Interviewer: What surface of the target does this nanobody cover?

Designer: A patch made mostly of loops, with a few helical residues, on a putative glutamine amidotransferase from Eubacteriaceae. It mixes nonpolar and charged side chains with exposed backbone.

Interviewer: Here is the target sequence: MKPLIGLTCSIGLEENYQYKETNYCEAVRGAGGIPILIPSFSEFAKDIPQLVRNLDGIIVSGGNDIYPMHYGEGPIQALGSVHRERDEVELEIVKECIKNKKPFFGICRGLQVLNVALGGDLYQDIYSQIKGKELEQHNHSKGTPPSNHSIEIKNDTFLYDIYKQKIGWVNSSHHQAIKKVAPSLEPIAWSKDGFVEAVVHKEIPSIFAVQWHPEKMYHKDHFSQQIFDYFIDLMR

And the starting nanobody: EVQLVESGGGLVQPGRSLTLSCAASGFTGSIDWMGWYRQAPGKQRELVAAIDGGRTLYADSVKGRFTISRDNAKNSIYLQMNSLRPEDTALYYCAAWQYITSKLYWGQGTQVTVSS

Here is the predicted structure of the unmutated complex.
């Protein structure tokens, strides 16, 4: 019996529809799960406890920036678009996954949501907020090739078991990053310029997240396939 | 076209009160988030208080002493500053962030000086 995997949606700011890139669905199905899209809209956070209880695992997918009031800040000029209803739903999803020890996999935005939900905070834009330091390319402009960079992987972690080496290479498409890591999260990978690229919950190992996009590499990258396999195997 | 105009700053003695006002004009569509920042000489600009709908946020240094409020009909926000301290001395800026455009707008600031 295949596990049911909730997958959060992207929402157009000027449009009344929700979507998620097919590669997320293909990665979940390829690893042996059934993807189910989770919408976000006014008042839906109230139904999240029931929804989470009826799913076997949850993926919080990539997407827009997180509204900085959730981590005690006002917007800066470089803040990208946000979707407040999505923030509310996803913060509630994290809360319920912690409460029920429900397997959780955060991807890109999902890492940042996990951190904020548990009391951490973010750089709203690393390029304008960090000066006097040479940063790697963590994002790319429309129409340019995706950014790639190395990660340093912590020994004795599931991620090290997958990569089997200290240094991995991942794609990157983000301008926000973890600033203060939430106390209950353990960093397990870092970019060369020092940003946290993966975390695991210290007490609930089935709750983890990565800053890169393994779904975009799923069909061509064995390591990305193994990350999704690892997630689905947590429910077997 | 877009303007944020602060008023109400001045020189006050420690322990006294001031009310800052900020009027917004020239915006197309609703203004979602409004807030007050301050910048003391030689320091970075910091958020003091913010309001978006019924949700408010305060810096720890002002919690319990400052209150933000909003009048949507006038597109204005207010900052009631009670029990003022010398460390509250700063140039206070109004800011507005508009959800649909993802743009942050700034006023020119109003000076608050707390001194005997």
């Amino acid at each position: 019996m295949k596990p049911l995997i909730g997958l959060t949606c992207s929402i157009g700011l000027e449009e009344n529809y929700q979507y998620k890139e097919t590669n997320y669905c293909e990665a979940v199905r390829g690893a042996g799960g059934i993807p189910i899209l989770i919408p976000s809209f006014s008042e839906f956070a109230k139904d999240i406890p029931q929804l989470v209880r009826n799913l076997d695992g949850i993926i919080v997918s990539g997407g827009n920036d997180i509204y900085p009031m959730h981590y005690g800040e006002g917007p800066i000029q470089a803040l990208g678009s946000v979707h407040r209803e999505r923030d509310e739903v996803e913060l509630e999803i994290v809360k319920e996954c912690i409460k029920n020890k429900k397997p959780f996999f955060g991807i890109c935005r999902g890492l940042q949501v996990l951190n904020v939900a548990l009391g951490g905070d973010l750089y709203q834009d690393i390029y304008s907020q960090i000066k006097g330091k040479e940063l790697e390319q963590h994002n790319h402009s429309k129409g340019t090739p995706p950014s790639n960079h190395s990660i340093e992987i912590k020994n004795d972690t599931f991620l090290y078991d997958i990569y089997k080496q200290k240094i991995g290479w991942v794609n990157s498409s983000h301008h926000q990053a973890i600033k203060k890591v939430a106390p209950s999260l353990e960093p397990i990978a870092w970019s060369k310029d020092g940003f946290v690229e993966a975390v695991v919950h210290k007490e609930i190992p089935s709750i983890f997240a990565v800053q890169w996009h393994p779904e975009k590499m799923y069909h061509k990258d064995h390591f990305s396939q193994q990350i999704f396999d690892y997630f689905i195997d947590l429910m077997r | 076209e877009v303007q944020l105009v602060e008023s109400g700053g001045g020189l006050v003695q420690p322990g006294r009160s001031l009310t800052l006002s900020c009027a917004a004009s020239g915006f197309t569509g609703s203004i979602d988030w409004m807030g007050w920042y301050r910048q003391a000489p030689g320091k970075q600009r910091e958020l003091v208080a913010a309001i978006d709908g019924g949700r408010t946020l305060y810096a720890d240094s002002v919690k319990g002493r400052f209150t933000i409020s909003r009048d949507n009909a006038k597109n204005s926000i207010y900052l009631q500053m009670n029990s003022l301290r010398p460390e509250d001395t700063a140039l206070y800026y109004c800011a507005a962030w508009q959800y649909i455009t993802s743009k942050l707008y700034w006023g020119q600031g109003t000076q608050v000086t707390v001194s005997s």

How do they meet?

Designer: All three binding loops, CDR1 to CDR3, touch the target, and the binder's framework Leu47 rests against target Glu73. Numbering runs sequentially along each chain, without an antibody scheme. Every structure and outcome here is a computer prediction, with nothing measured experimentally.

Interviewer: Each step alters the working design, the best binder so far. What comes of tryptophan 33 to glutamate in CDR1 and aspartate 52 to glutamate in CDR2?

Designer: The variant ranks far lower. Trp33 covers target Tyr67, Met69, Gly74 and Pro75, while Asp52 hydrogen-bonds to target Tyr67 and forms a salt bridge with Arg84. The variant has no reliable placement, perhaps because a charge suits that largely nonpolar patch poorly.

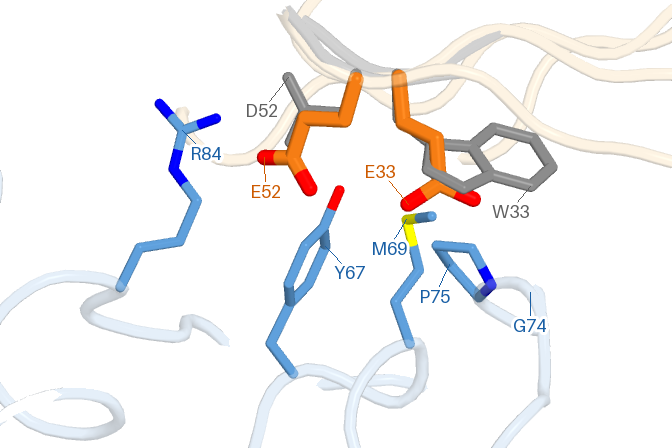
Tryptophan 33 to glutamate and aspartate 52 to glutamate, overlaid on the earlier pose, with old side chains gray, new ones orange, and target residues including Tyr67 and Arg84 blue. Dashes in these pictures mark polar contacts in a single prediction; only those that persist from model to model count as bonds in the text.

Interviewer: What about leucine 57 to histidine in CDR2, with tryptophan 97 to methionine in CDR3?

Designer: Predicted binding is much weaker. Leu57 lies against target Met69, Gly72 and Glu73, and Trp97 against Tyr67, Pro75, Leu79 and Val82. The new contacts are uncertain, but flexible methionine may replace a broad ring poorly.

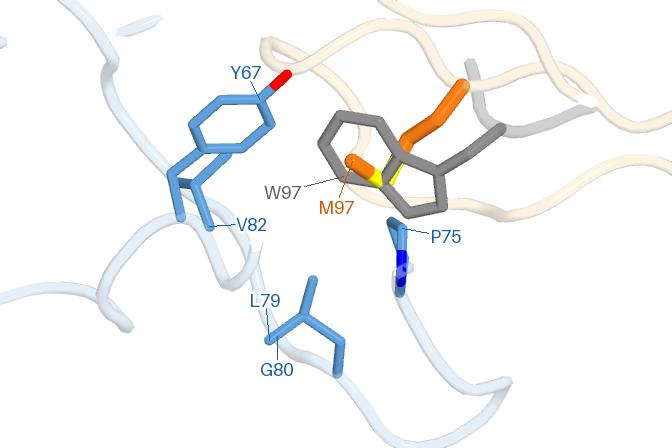
Tryptophan 97 to methionine, near target Tyr67, Pro75 and Leu79.

Interviewer: And arginine 55 to isoleucine in CDR2, with tryptophan 97 to leucine?

Designer: That scores far below the working design, with no dependable pose. Arg55 touches target Met69, hydrogen-bonds to His70 and pairs with Glu88. Isoleucine cannot supply those polar interactions, and leucine is smaller than tryptophan, so either swap could be responsible.

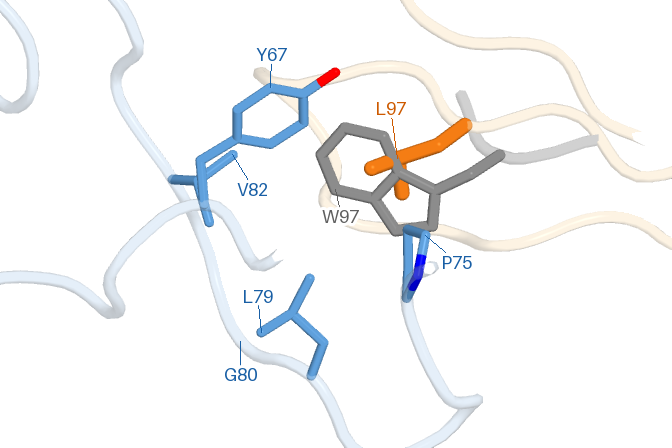
Tryptophan 97 to leucine, beside target Pro75, Leu79 and Val82.

Interviewer: How do threonine 56 to isoleucine in CDR2 and leucine 104 to isoleucine in CDR3 fare?

Designer: They rank about level, so the working design stays. Thr56 only grazes target Met69, and Ile56 makes no consistent contact. At binder position 104, packing shifts from target Ile76 to Gln77, apparently an even trade.

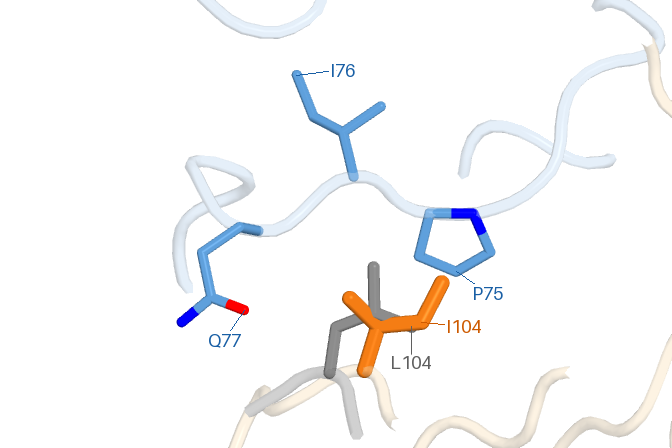
Leucine 104 to isoleucine, with target Pro75, Ile76 and Gln77.

Interviewer: What of tyrosine 99 to threonine and leucine 104 to serine, both in CDR3?

Designer: By the model, this is much less likely to bind. Tyr99 sits against target Val82 and His83 and hydrogen-bonds to the Val82 backbone, while Leu104 meets target Ile76. No trustworthy pose emerges, possibly because both replacements offer less packing surface.

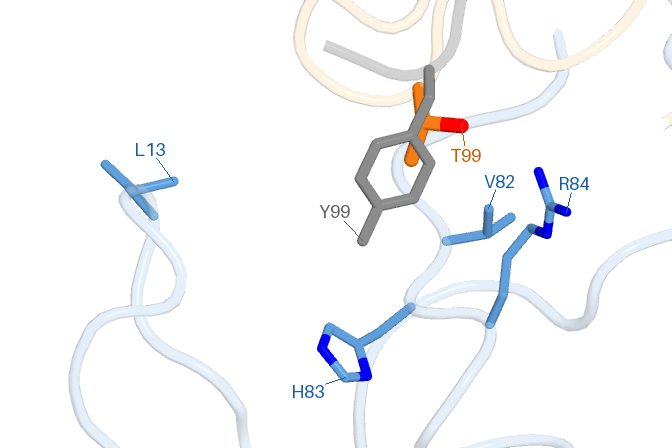
Tyrosine 99 to threonine, near target Val82, His83 and Arg84.

Interviewer: And leucine 57 to threonine, with serine 102 to methionine in CDR3?

Designer: The pair is far inferior by the score. Threonine may cover target Met69, Gly72 and Glu73 less well than leucine. Ser102 just brushes target Leu79, Gly80 and Ser81, and without a credible pose, methionine's effect there is unknown.

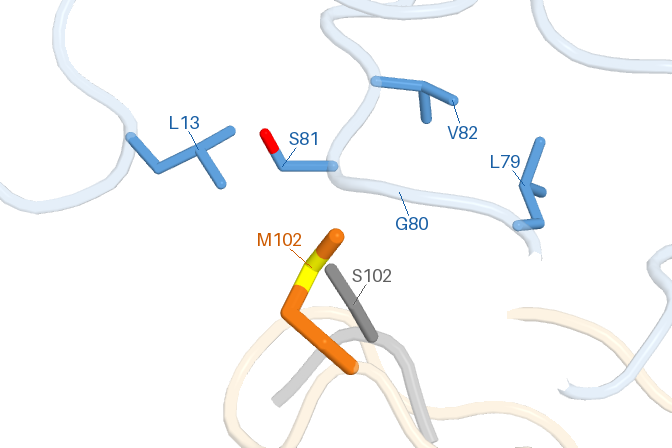
Serine 102 to methionine, overlaid on the earlier pose beside target Leu79, Gly80 and Ser81.

Interviewer: What happens with aspartate 52 to lysine and arginine 55 to glutamate?

Designer: The design ranks much lower and cannot be placed reliably. Both swaps reverse a charge in a salt bridge. In the old pose, Lys52 would face target Arg84 and Glu55 target Glu88, so repulsion is a plausible cause.

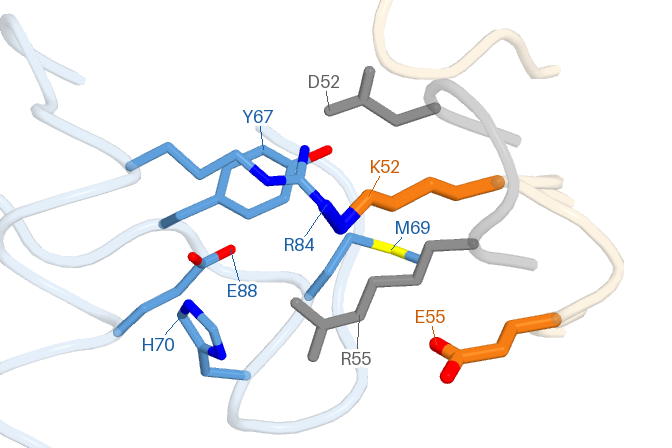
Aspartate 52 to lysine and arginine 55 to glutamate, with target His70, Arg84 and Glu88.

Interviewer: How about tryptophan 33 to isoleucine with aspartate 52 to tryptophan?

Designer: Predicted binding is far weaker, and the pose is unresolved. The binder gives up a ring over target Met69 and Pro75 and a charge beside Arg84. Bulky Trp52 might also crowd target Tyr67.

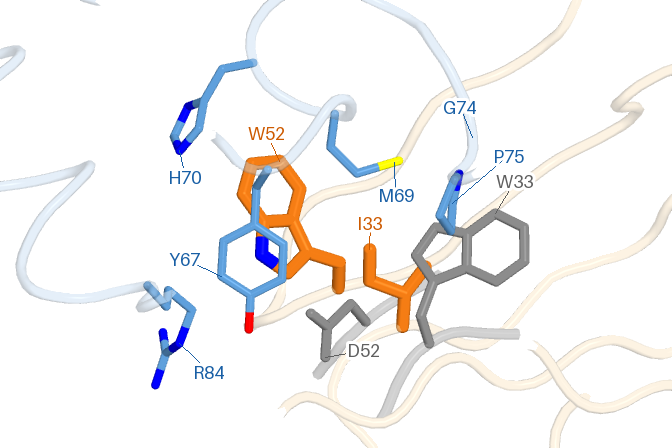
Tryptophan 33 to isoleucine and aspartate 52 to tryptophan, among target Tyr67, Met69, Pro75 and Arg84.

Interviewer: And tryptophan 97 to phenylalanine with tyrosine 99 to phenylalanine?

Designer: This ranks higher and becomes the working design. Phe97 keeps target Pro75 and Leu79 but releases Tyr67 and Val82. Phe99, lacking the hydroxyl, loses the backbone hydrogen bond and lies against target Tyr67, Val82 and Arg84. Elsewhere, Ser102 now packs against target Ser81, and the Leu104 backbone hydrogen-bonds to target Gln77. The smaller rings may let CDR3 settle better, though neither swap can be credited alone.

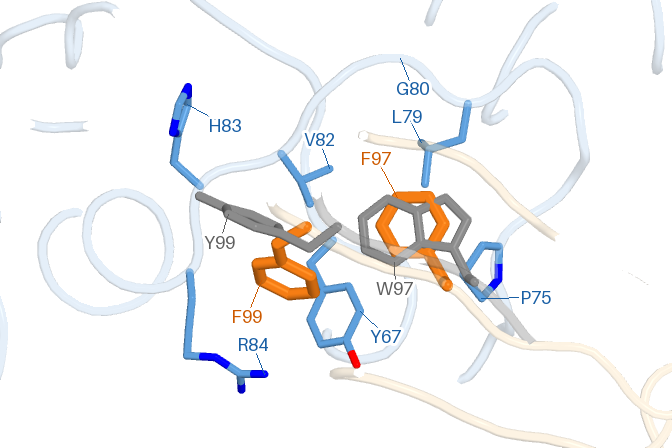
Tryptophan 97 to phenylalanine and tyrosine 99 to phenylalanine, with target Tyr67, Pro75, Val82 and Arg84.

Interviewer: From there, what do aspartate 32 to glutamate in CDR1 and phenylalanine 97 to isoleucine do?

Designer: They score far below the working design, leaving the new contacts uncertain. Asp32 forms a salt bridge with target Arg84, and glutamate's extra length may fit poorly. Isoleucine also removes the flat ring against target Pro75 and Leu79.

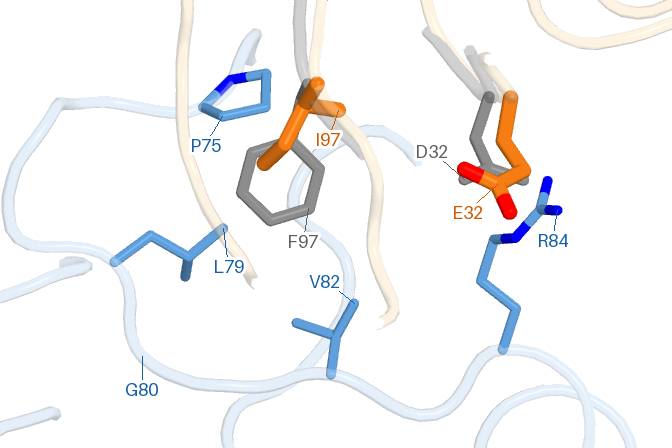
Aspartate 32 to glutamate and phenylalanine 97 to isoleucine, near target Pro75, Leu79 and Arg84.

Interviewer: What about aspartate 52 to glycine with leucine 57 to phenylalanine?

Designer: The model finds binding much less likely and offers no firm pose. Glycine has no side chain to engage target Tyr67 or Arg84, and phenylalanine may be too large for leucine's place by target Met69 and Gly72.

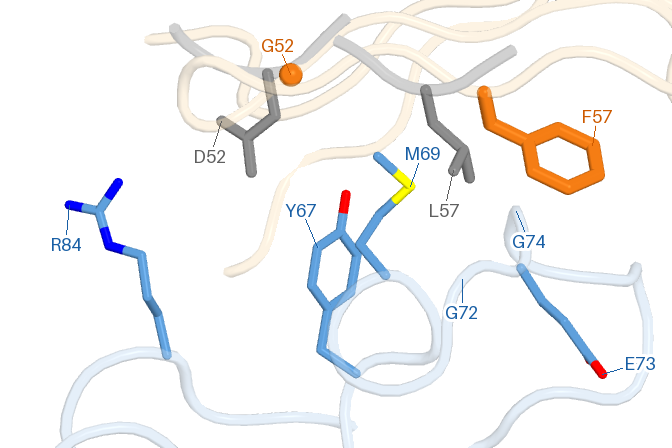
Aspartate 52 to glycine and leucine 57 to phenylalanine, beside target Tyr67, Met69, Gly72 and Arg84.

Interviewer: And the step with phenylalanine 97 to valine and serine 102 to alanine?

Designer: It ranks far lower, without a convincing placement. Valine may fall short of target Pro75 and Leu79, while alanine trims the side chain touching target Ser81. Every nonaromatic swap at binder position 97 accompanies a large drop, which suggests the ring matters.

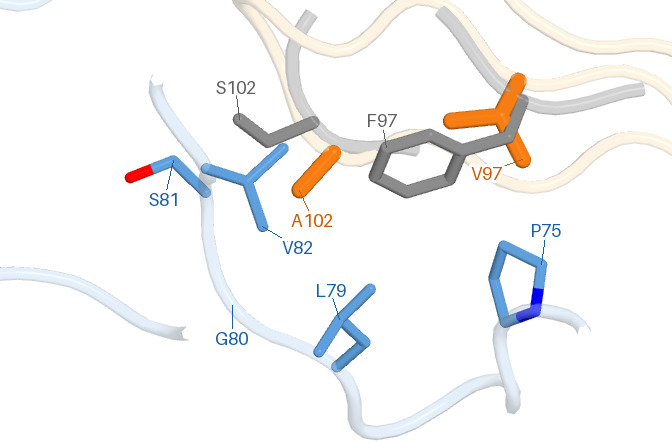
Phenylalanine 97 to valine and serine 102 to alanine, with target Pro75, Leu79 and Ser81.

Interviewer: What follows from tryptophan 33 to phenylalanine and serine 102 to glutamine?

Designer: Predicted binding is stronger, and both swaps enter the working design. Phe33 retains target Met69, Gly74 and Pro75 but leaves Tyr67. The longer Gln102 keeps target Ser81 and reaches Val82, hydrogen-bonding to its backbone. The binder's Tyr37 gains contact with target Gly74, and its Asp52 with Met69, while Phe97 loses target Leu79 and Leu104 loses Gln77. The gains presumably outweigh the losses, but the swaps' shares cannot be separated.

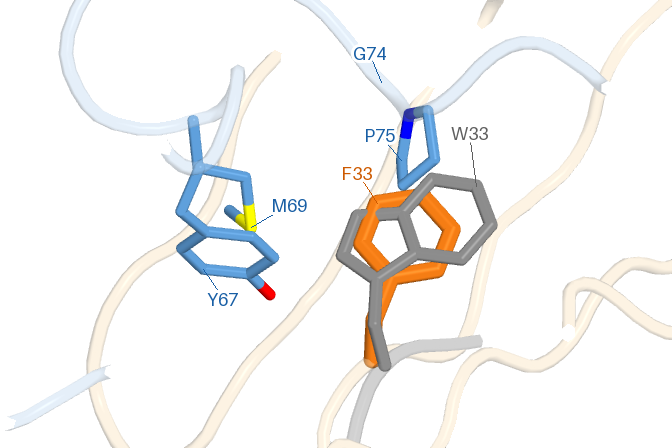
Tryptophan 33 to phenylalanine, near target Tyr67, Met69, Gly74 and Pro75.

Interviewer: And aspartate 52 to serine with phenylalanine 99 to serine?

Designer: By the score, that is far inferior. Ser52 preserves the packing and the hydrogen bond to target Tyr67, but loses the Arg84 salt bridge. Ser99 hydrogen-bonds to the target's Val82 backbone, yet gives up the ring's contacts with Tyr67, Val82, His83 and Arg84. The binder's framework also loses contacts with target Gly74 and Pro75, and new ones elsewhere with Tyr67 and Met69 apparently cannot compensate.

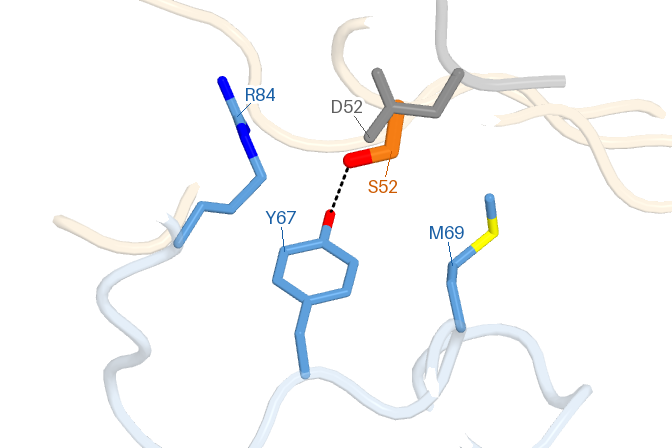
Aspartate 52 to serine, beside target Tyr67, Met69 and Arg84.

Interviewer: Which design is best overall?

Designer: The one carrying Phe33, Phe97, Phe99 and Gln102. It ranks far higher than the start, with a confidently predicted interface. Its sequence is: EVQLVESGGGLVQPGRSLTLSCAASGFTGSIDFMGWYRQAPGKQRELVAAIDGGRTLYADSVKGRFTISRDNAKNSIYLQMNSLRPEDTALYYCAAFQFITQKLYWGQGTQVTVSS

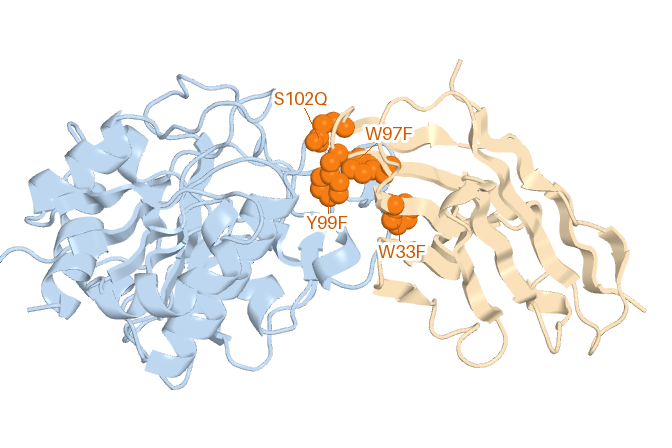
The final complex, with the target pale blue, the binder pale orange, and side chains that differ from the start as orange spheres.

Interviewer: So what does this target want from a binder?

Designer: The predictions favor aromatic rings at binder positions 33, 97 and 99, with phenylalanines covering target Met69, Pro75, Tyr67 and Val82. They favor short acidic side chains, Asp32 and Asp52, facing target Arg84. Around these, Arg55 and nonpolar Leu57 cover target Met69, polar Gln102 reaches the target's Val82 backbone, and position 104 appears to accept leucine or isoleucine. The binder's framework contributes through Tyr37, Leu47 and Trp106.

Because the swaps come in pairs, each preference is an inference. Still, the predictions argue against removing those rings, replacing Asp52 or Leu57, or reversing the charges that face the target.